User: How does this starting antibody Fv sit on its target, an HK97 gp10 family phage protein from Bacillota?

Target, possibly a single domain: MSYKIKSTESEEIEVFLNEIMGVTEEIEERFLKRAAEVVKGNIVRNLNVLRTKTNDPEHKHMADDVNYRIVKDEYGEKVARIRGGKKTGTKWHLVNDGTYRSKATHFIDTALKQSDEEIEQIFEEEMERGGF

Starting heavy (HC) and light (LC) variable domains: VH: DVQLQESGPSLVKPSQTLSLTCSVTGDSIRYSSWSWIRKFPGNRLEYMGYVYYDGNAYYNPSLKSRISITRDTSKNQYYLDLNSVTTEDTATYYCANNDGEYWGQGTLVTVSA VL: DIVLTQSPATLSVTPGNSVSLSCRASQSIDDDLHWYQQKSHESPRLLIKYADERESGIPSRFRGRGRGTRFRLSINSVETEDFGMYFCQQDESQLRTFGGGTKLEIK

Co-folded model of the target and the binder:
């Protein structure tokens, strides 16, 4: 059993369990929610730092517009999806990757690295709770 | 089974600070977000704010100048401080996890001279 | 702020009959709409998340539907235990908001 975290087009982060045989729906959902909270919190913190360093209203607005949801993929498997809202989410790739006029911030990449150890600890705790 | 319990004063005088504690049992508060919601007389619910897993908080803009939500993971508790209360802050105060799955029983706080 | 308008404010029903409660959002909230029940002297209880997903342990007589700005909660064959307040709540925005509620009472 393992988990995976991936960024999709620098606009969305997904967390999910691999090979979840024997894991209850309760344990899976607890893991996904807690992992998503860590990722969301790190994204918000990184965007707030950018808001302080610039007076760009879009950075401030983005920090206030980060959400996650547990959804089912096309195979019925649960996935935690972290992204910006409809007004700011499409700007994530521009701010993360930069443009010809603006420097890349890597706020998403940084948040994923910041999240690694905490999510590994959450994974171990939830697997132990499930008897693994 | 996760349980939440509000505690604090039931009567607060105007201009004072309302301070409430939410005690959580059956789960750690460390990797989750936790909310405060209040219900006014007349059944109007207001979301006051929440604290993130890392201790940062979001506040309802209408309360931002006088609200503070904090936590203590070692006690498995999180807190509400509402400054400069008026009689309009009389309400039943609830703590809840952010997904709304678990709620405390609620505590009525009356603001009166 | 995203305003949620619930109607009717009060709905009187004889047990065994079916009802439908309305929630309208001031702007599109996709399916980020949740339904709560609150009985007298109890805390709110999550019934439906994301417009149509019943929470674990909620009877199948509760059904939600909707997307965008118009949402409904249906209760088929109302039971005496179903009377109380019903609230919709959105979390499309970071500032979460509740509707004004619908009181379901015995006719």
């Amino acid at each position: 059993m393992s988990y995976k975290i991936k960024s999709t087009e620098s606009e969305e982060i997904e967390v999910f369990l691999n090979e979840i045989m024997g894991v209850t729906e309760e344990i899976e959902e607890r893991f996904l929610k807690r992992a998503a909270e860590v990722v969301k919190g790190n994204i918000v913190r990184n965007l707030n730092v950018l808001r302080t360093k610039t007076n760009d209203p879009e950075h401030k607005h983005m920090a206030d517009d980060v959400n996650y949801r547990i959804v089912k993929d096309e195979y019925g498997e649960k996935v935690a999806r972290i992204r910006g809202g409809k007004k700011t989410g499409t700007k994530w790739h521009l701010v993360n990757d930069g443009t010809y006029r603006s420097k890349a911030t890597h706020f998403i990449d940084t948040a994923l690295k910041q999240s690694d150890e905490e999510i590994e600890q959450i994974f171990e705790e939830e697997m132990e709770r499930g008897g693994f | 089974d996760v349980q939440l319990q509000e505690s604090g004063p039931s009567l607060v005088k105007p201009s004072q600070t309302l301070s409430l504690t939410c005690s959580v049992t059956g789960d750690s508060i460390r990797y989750s977000s936790w909310s405060w919601i209040r219900k006014f007389p007349g059944n109007r619910l207001e979301y006051m704010g929440y604290v993130y897993y890392d201790g940062n908080a979001y506040y309802n803009p209408s309360l931002k100048s006088r609200i503070s939500i904090t936590r203590d993971t070692s006690k498995n508790q999180y807190y509400l401080d509402l400054n400069s209360v008026t009689t309009e802050d009389t309400a039943t105060y609830y703590c809840a996890n952010n997904d709304g799955e678990y709620w405390g029983q609620g505590t009525l706080v009356t603001v009166s001279a | 702020d995203i305003v949620l308008t619930q109607s009717p404010a009060t709905l009187s029903v004889t047990p065994g009959n079916s009802v439908s409660l309305s929630c309208r959002a001031s702007q599109s909230i996709d399916d980020d709409l949740h339904w709560y029940q609150q009985k007298s002297h109890e805390s709110p209880r999550l019934l439906i998340k994301y417009a149509d997903e019943r929470e674990s342990g909620i009877p199948s007589r509760f059904r939600g539907r909707g997307r965008g700005t118009r949402f409904r909660l249906s209760i088929n064959s109302v039971e005496t235990e179903d009377f109380g307040m019903y609230f919709c709540q959105q979390d499309e925005s970071q500032l979460r908001t509740f509707g004004g509620g619908t009181k379901l009472e015995i006719k």

Reply: All structures and binding effects here are computed, with nothing measured. Numbering runs sequentially along each chain.

Acidic side chains meet a basic target surface: HC D27 pairs with R30 and R34, HC D54 with R45, HC D99 and E101 with K33, LC D30 with K86, and LC D31 and E53 with R69. HC Y31, Y52 and Y53 lie against the target's helices.

User: What does the first trial, HC E101D with LC Q94A, do?

Reply: HC E101 forms a salt bridge with target K33, and LC Q94 rests on target D64. The pair comes out behind in the prediction, with no reliable pose. Both side chains get shorter and may lose their reach. The starting design remains the parent, the best so far.

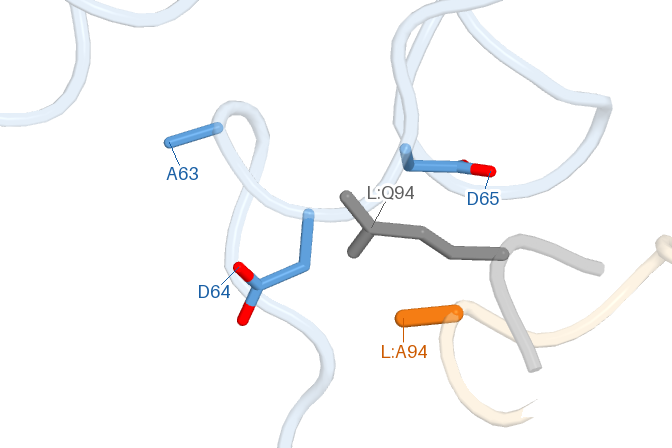
LC Q94A near target D64, with the old side chain gray, the new one orange and target residues blue. In every panel, a dashed line is a polar contact in that particular model; the discussion ignores those that don't recur across predictions.

User: And HC Y31K/E101R with LC D32S?

Reply: HC Y31 packs against target R34 and I122, HC E101 pairs with K33, and LC D32 grazes R69. Predicted binding is greatly reduced, and the placement becomes uncertain. Adding positive charges opposite R34 and K33 probably causes repulsion.

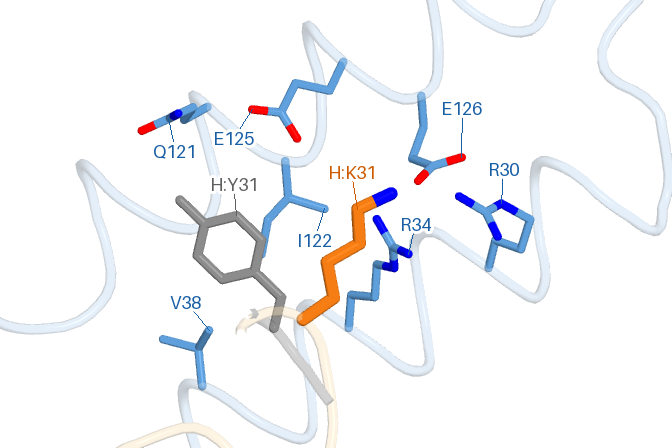
HC Y31K, overlaid on the parent's pose, near target R30, R34 and I122.

User: What about HC N56L/D99Y?

Reply: HC N56 has no lasting contact, while HC D99 pairs with target K33. The variant falls far behind in the prediction and has no dependable pose. Losing the acid beside K33 is a plausible cause, though the leucine may contribute.

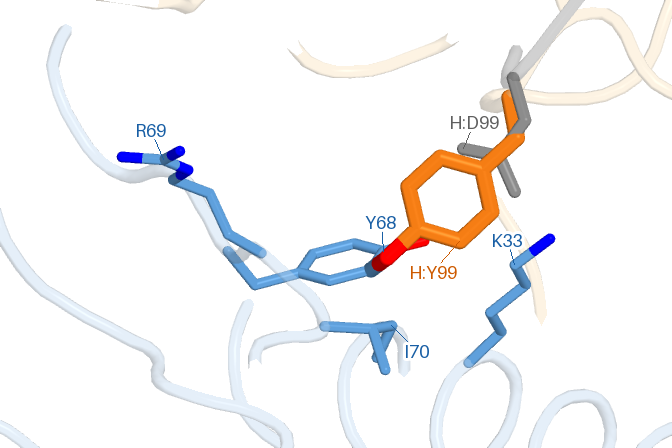
HC D99Y near target K33 and Y68.

User: How does HC Y52P fare?

Reply: The tyrosine lies against target K40. Replacing it is predicted to be very helpful, and this becomes the parent. Proline only brushes E37, but HC Y31 gains packing on E118, and HC Y53 trades its hydrogen bond to N42 for a backbone one to E37. The benefit seems indirect, perhaps from letting the loop settle differently.

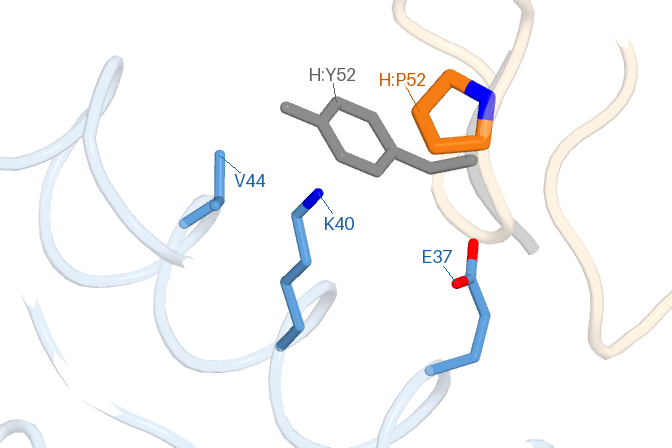
HC Y52P near target E37, K40 and V44.

User: What happens with HC D99N?

Reply: The aspartate forms a salt bridge with target K33. Predicted binding drops sharply. Asparagine barely reaches K33 and Y68, the pose shifts, and HC D27 loses its bridges to R30 and R34. Since the two side chains are similar in size, charge is probably what counts.

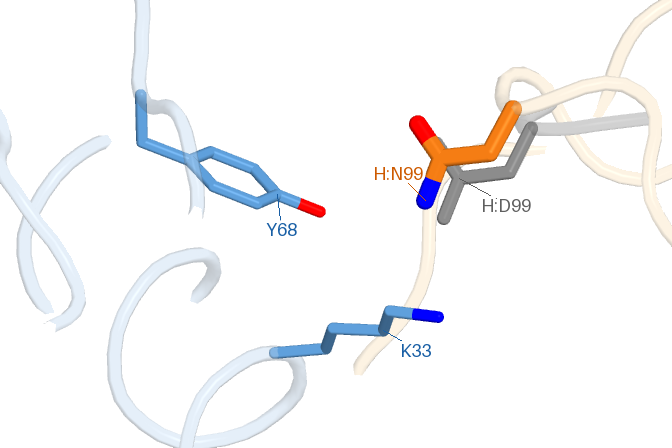
HC D99N near target K33 and Y68.

User: And HC D54N/N56D with LC Q94L?

Reply: In this parent, HC D54 grazes target G41 and V44, HC N56 makes no steady contact, and LC Q94 skims D64, V66 and N67. The combination comes out ahead in the prediction and is carried forward.

HC N54 hydrogen-bonds to the G41 backbone and to R45, while HC D56 forms a salt bridge with R45. LC L94 packs on V44 and D64, with a backbone hydrogen bond to D64. Moving the acid and covering a hydrophobic valine both look useful, but their effects can't be separated.

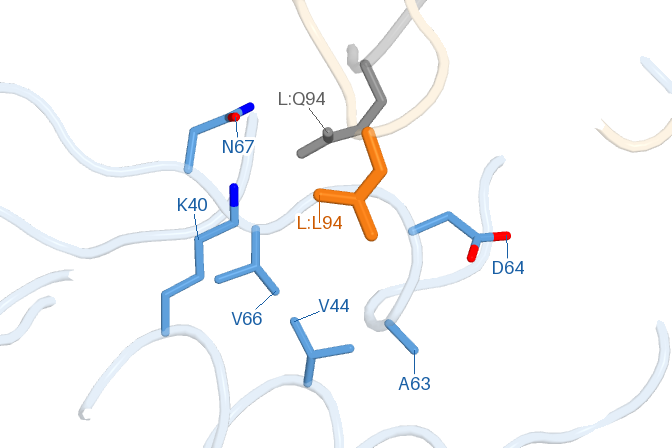
LC Q94L near target V44 and D64.

User: What does HC Y50I/Y53L with LC D31R do?

Reply: HC Y50 brushes target K40, HC Y53 packs on V38, N42 and E118 and hydrogen-bonds to N42, and LC D31 pairs with R69. The set is predicted to be very harmful, leaving no trustworthy pose. Losing the ring at HC 53 or setting an arginine against R69 could each explain it.

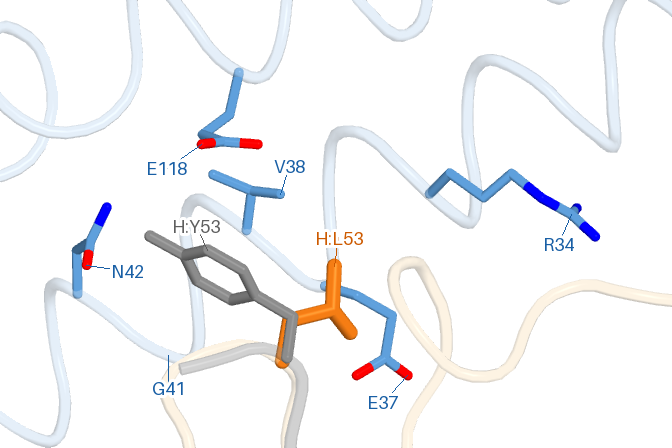
HC Y53L, overlaid on the parent's pose, near target V38, N42 and E118.

User: What about HC D99N on the current parent?

Reply: Here the aspartate only lightly touches target K33 and Y68. Predicted binding is again greatly reduced, this time without a credible pose. The charge may matter near this basic surface even without a steady salt bridge.

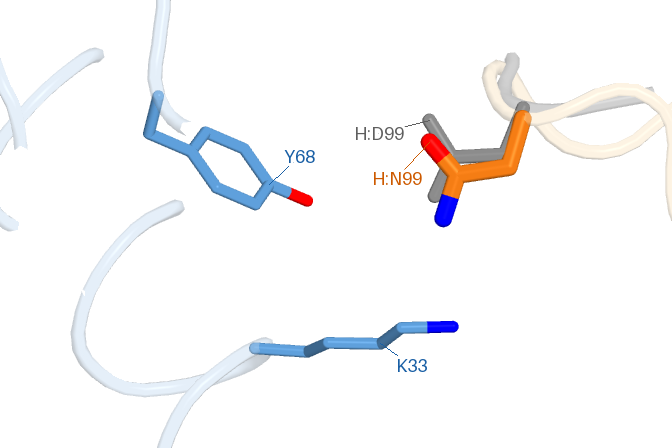
HC D99N, overlaid on the parent's pose, near target K33 and Y68.

User: And HC Y31F/Y53F/N54S?

Reply: Besides packing, HC Y31 hydrogen-bonds to target E118 and HC Y53 to N42, while HC N54 holds G41 and R45. This trial comes out far behind in the prediction. Both phenylalanines still pack but lack those hydrogen bonds, serine hardly touches G41 or R45, and the HC D56 salt bridge disappears. Packing alone seems insufficient, though no single mutation can be blamed.

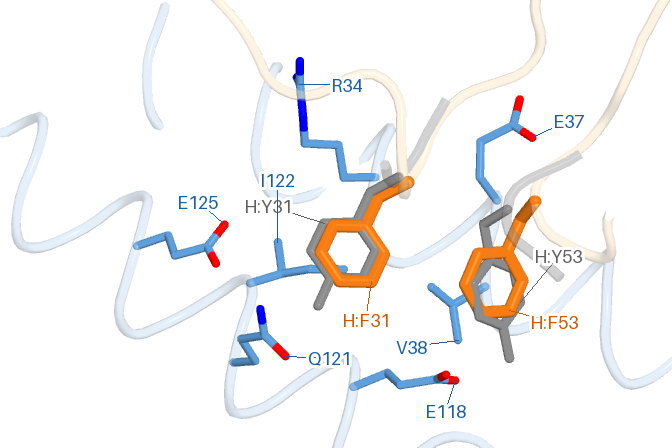
HC Y31F/Y53F near target R34, V38, E118 and I122.

User: How does HC N54F do alone?

Reply: The asparagine bonds to the target's G41 backbone and lies along R45. The swap is predicted to be very harmful, and no clear pose emerges. A bulky ring cannot make the amide's hydrogen bond and may crowd the helix.

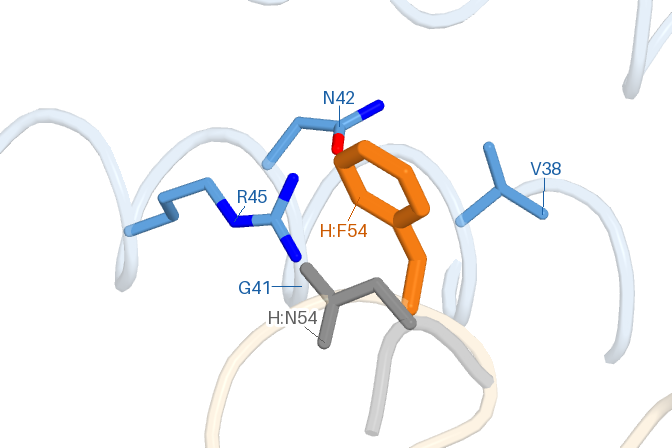
HC N54F, overlaid on the parent's pose, near target G41 and R45.

User: What about HC D27W with LC D30Y?

Reply: HC D27 bridges target R30 and R34, and LC D30 grazes K86. Predicted binding falls steeply, with the placement unresolved. Aromatic rings apparently cannot stand in for these acids, with the double salt bridge the likelier loss.

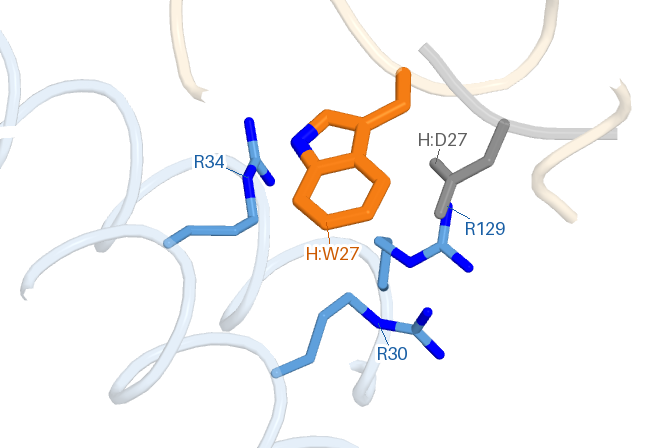
HC D27W near target R30 and R34.

User: And HC Y50N/P52F?

Reply: HC Y50 just reaches target K40, and HC P52 now has no steady contact. Predicted binding is improved, making this the parent. HC N50 makes no lasting contact, but HC F52 packs on V44, HC Y53 gains G41, and HC D99 regains its bridge to K33. Tyrosine at HC 52 trailed proline earlier, so a ring's value there may depend on its lacking a hydroxyl or on changed neighbors.

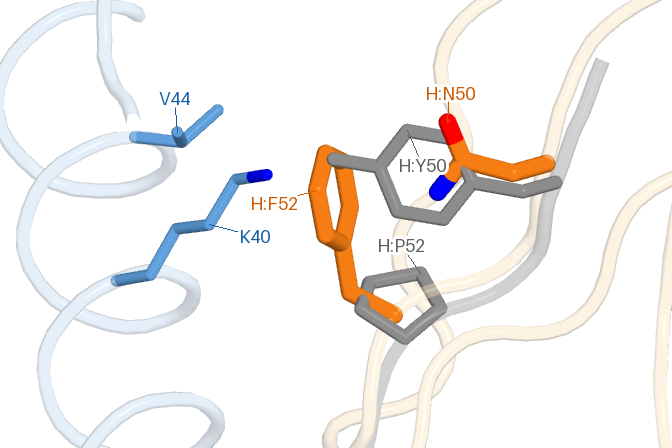
HC Y50N/P52F near target K40 and V44.

User: What does HC D56E with LC S28R do?

Reply: HC D56 pairs with target R45, and LC S28 skims K86. Predicted binding is essentially unchanged, so the parent stays. Glutamate keeps the bridge and adds a hydrogen bond to N48, while the arginine finds no steady partner. Either acid seems to serve.

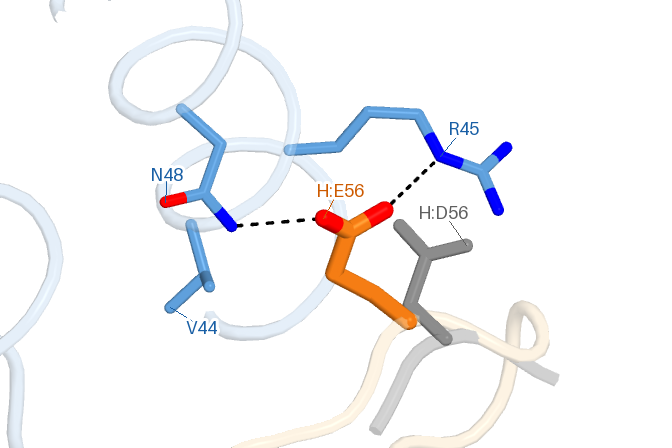
HC D56E near target R45 and N48.

User: And HC R30K/F52P with LC L94Y?

Reply: HC R30 grazes target E118, HC F52 and LC L94 both pack on V44, and the leucine also holds D64. The variant lands far behind in the prediction. Lysine still grazes E118, proline has no steady contact, and tyrosine packs only on D64. HC Y53 also loses G41 and N42. Proline helped earlier, so the likely problem is uncovering V44 from both sides at once.

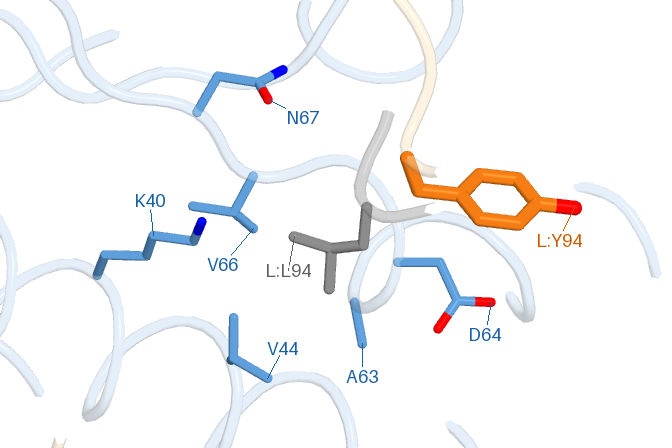
LC L94Y near target V44 and D64.

User: Which design is best overall?

Reply: The one carrying HC Y50N/Y52F/D54N/N56D and LC Q94L, which comes out far ahead of the start in the prediction and has a confidently modelled interface.

Its sequences: VH: DVQLQESGPSLVKPSQTLSLTCSVTGDSIRYSSWSWIRKFPGNRLEYMGNVFYNGDAYYNPSLKSRISITRDTSKNQYYLDLNSVTTEDTATYYCANNDGEYWGQGTLVTVSA VL: DIVLTQSPATLSVTPGNSVSLSCRASQSIDDDLHWYQQKSHESPRLLIKYADERESGIPSRFRGRGRGTRFRLSINSVETEDFGMYFCQQDESLLRTFGGGTKLEIK

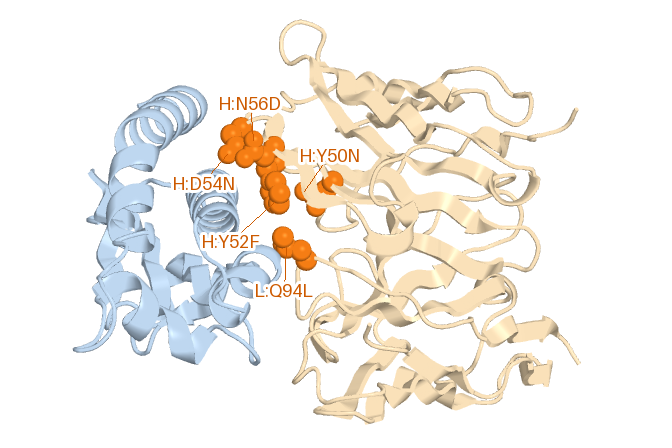
The final complex, with the target pale blue, the binder pale orange and side chains that differ from the start as orange spheres.

User: So what does this target want from a binder?

Reply: The predictions favor acids facing its basic residues: HC D27 at R30 and R34, HC D99 and E101 at K33, either acid at HC 56 for R45, and LC D31 and D32 at R69. The best-supported is HC D99, where even asparagine is costly.

Along the helices, they favor tyrosines at HC 31 and 53 that both pack and hydrogen-bond, a compact asparagine at HC 54 beside G41, and hydrophobic cover for V44 from HC F52 and LC L94. Several of these preferences rest on combined mutations. Avoid neutralizing or reversing the key acids, stripping the hydroxyls from those tyrosines, putting a bulky ring at HC 54, or leaving V44 bare.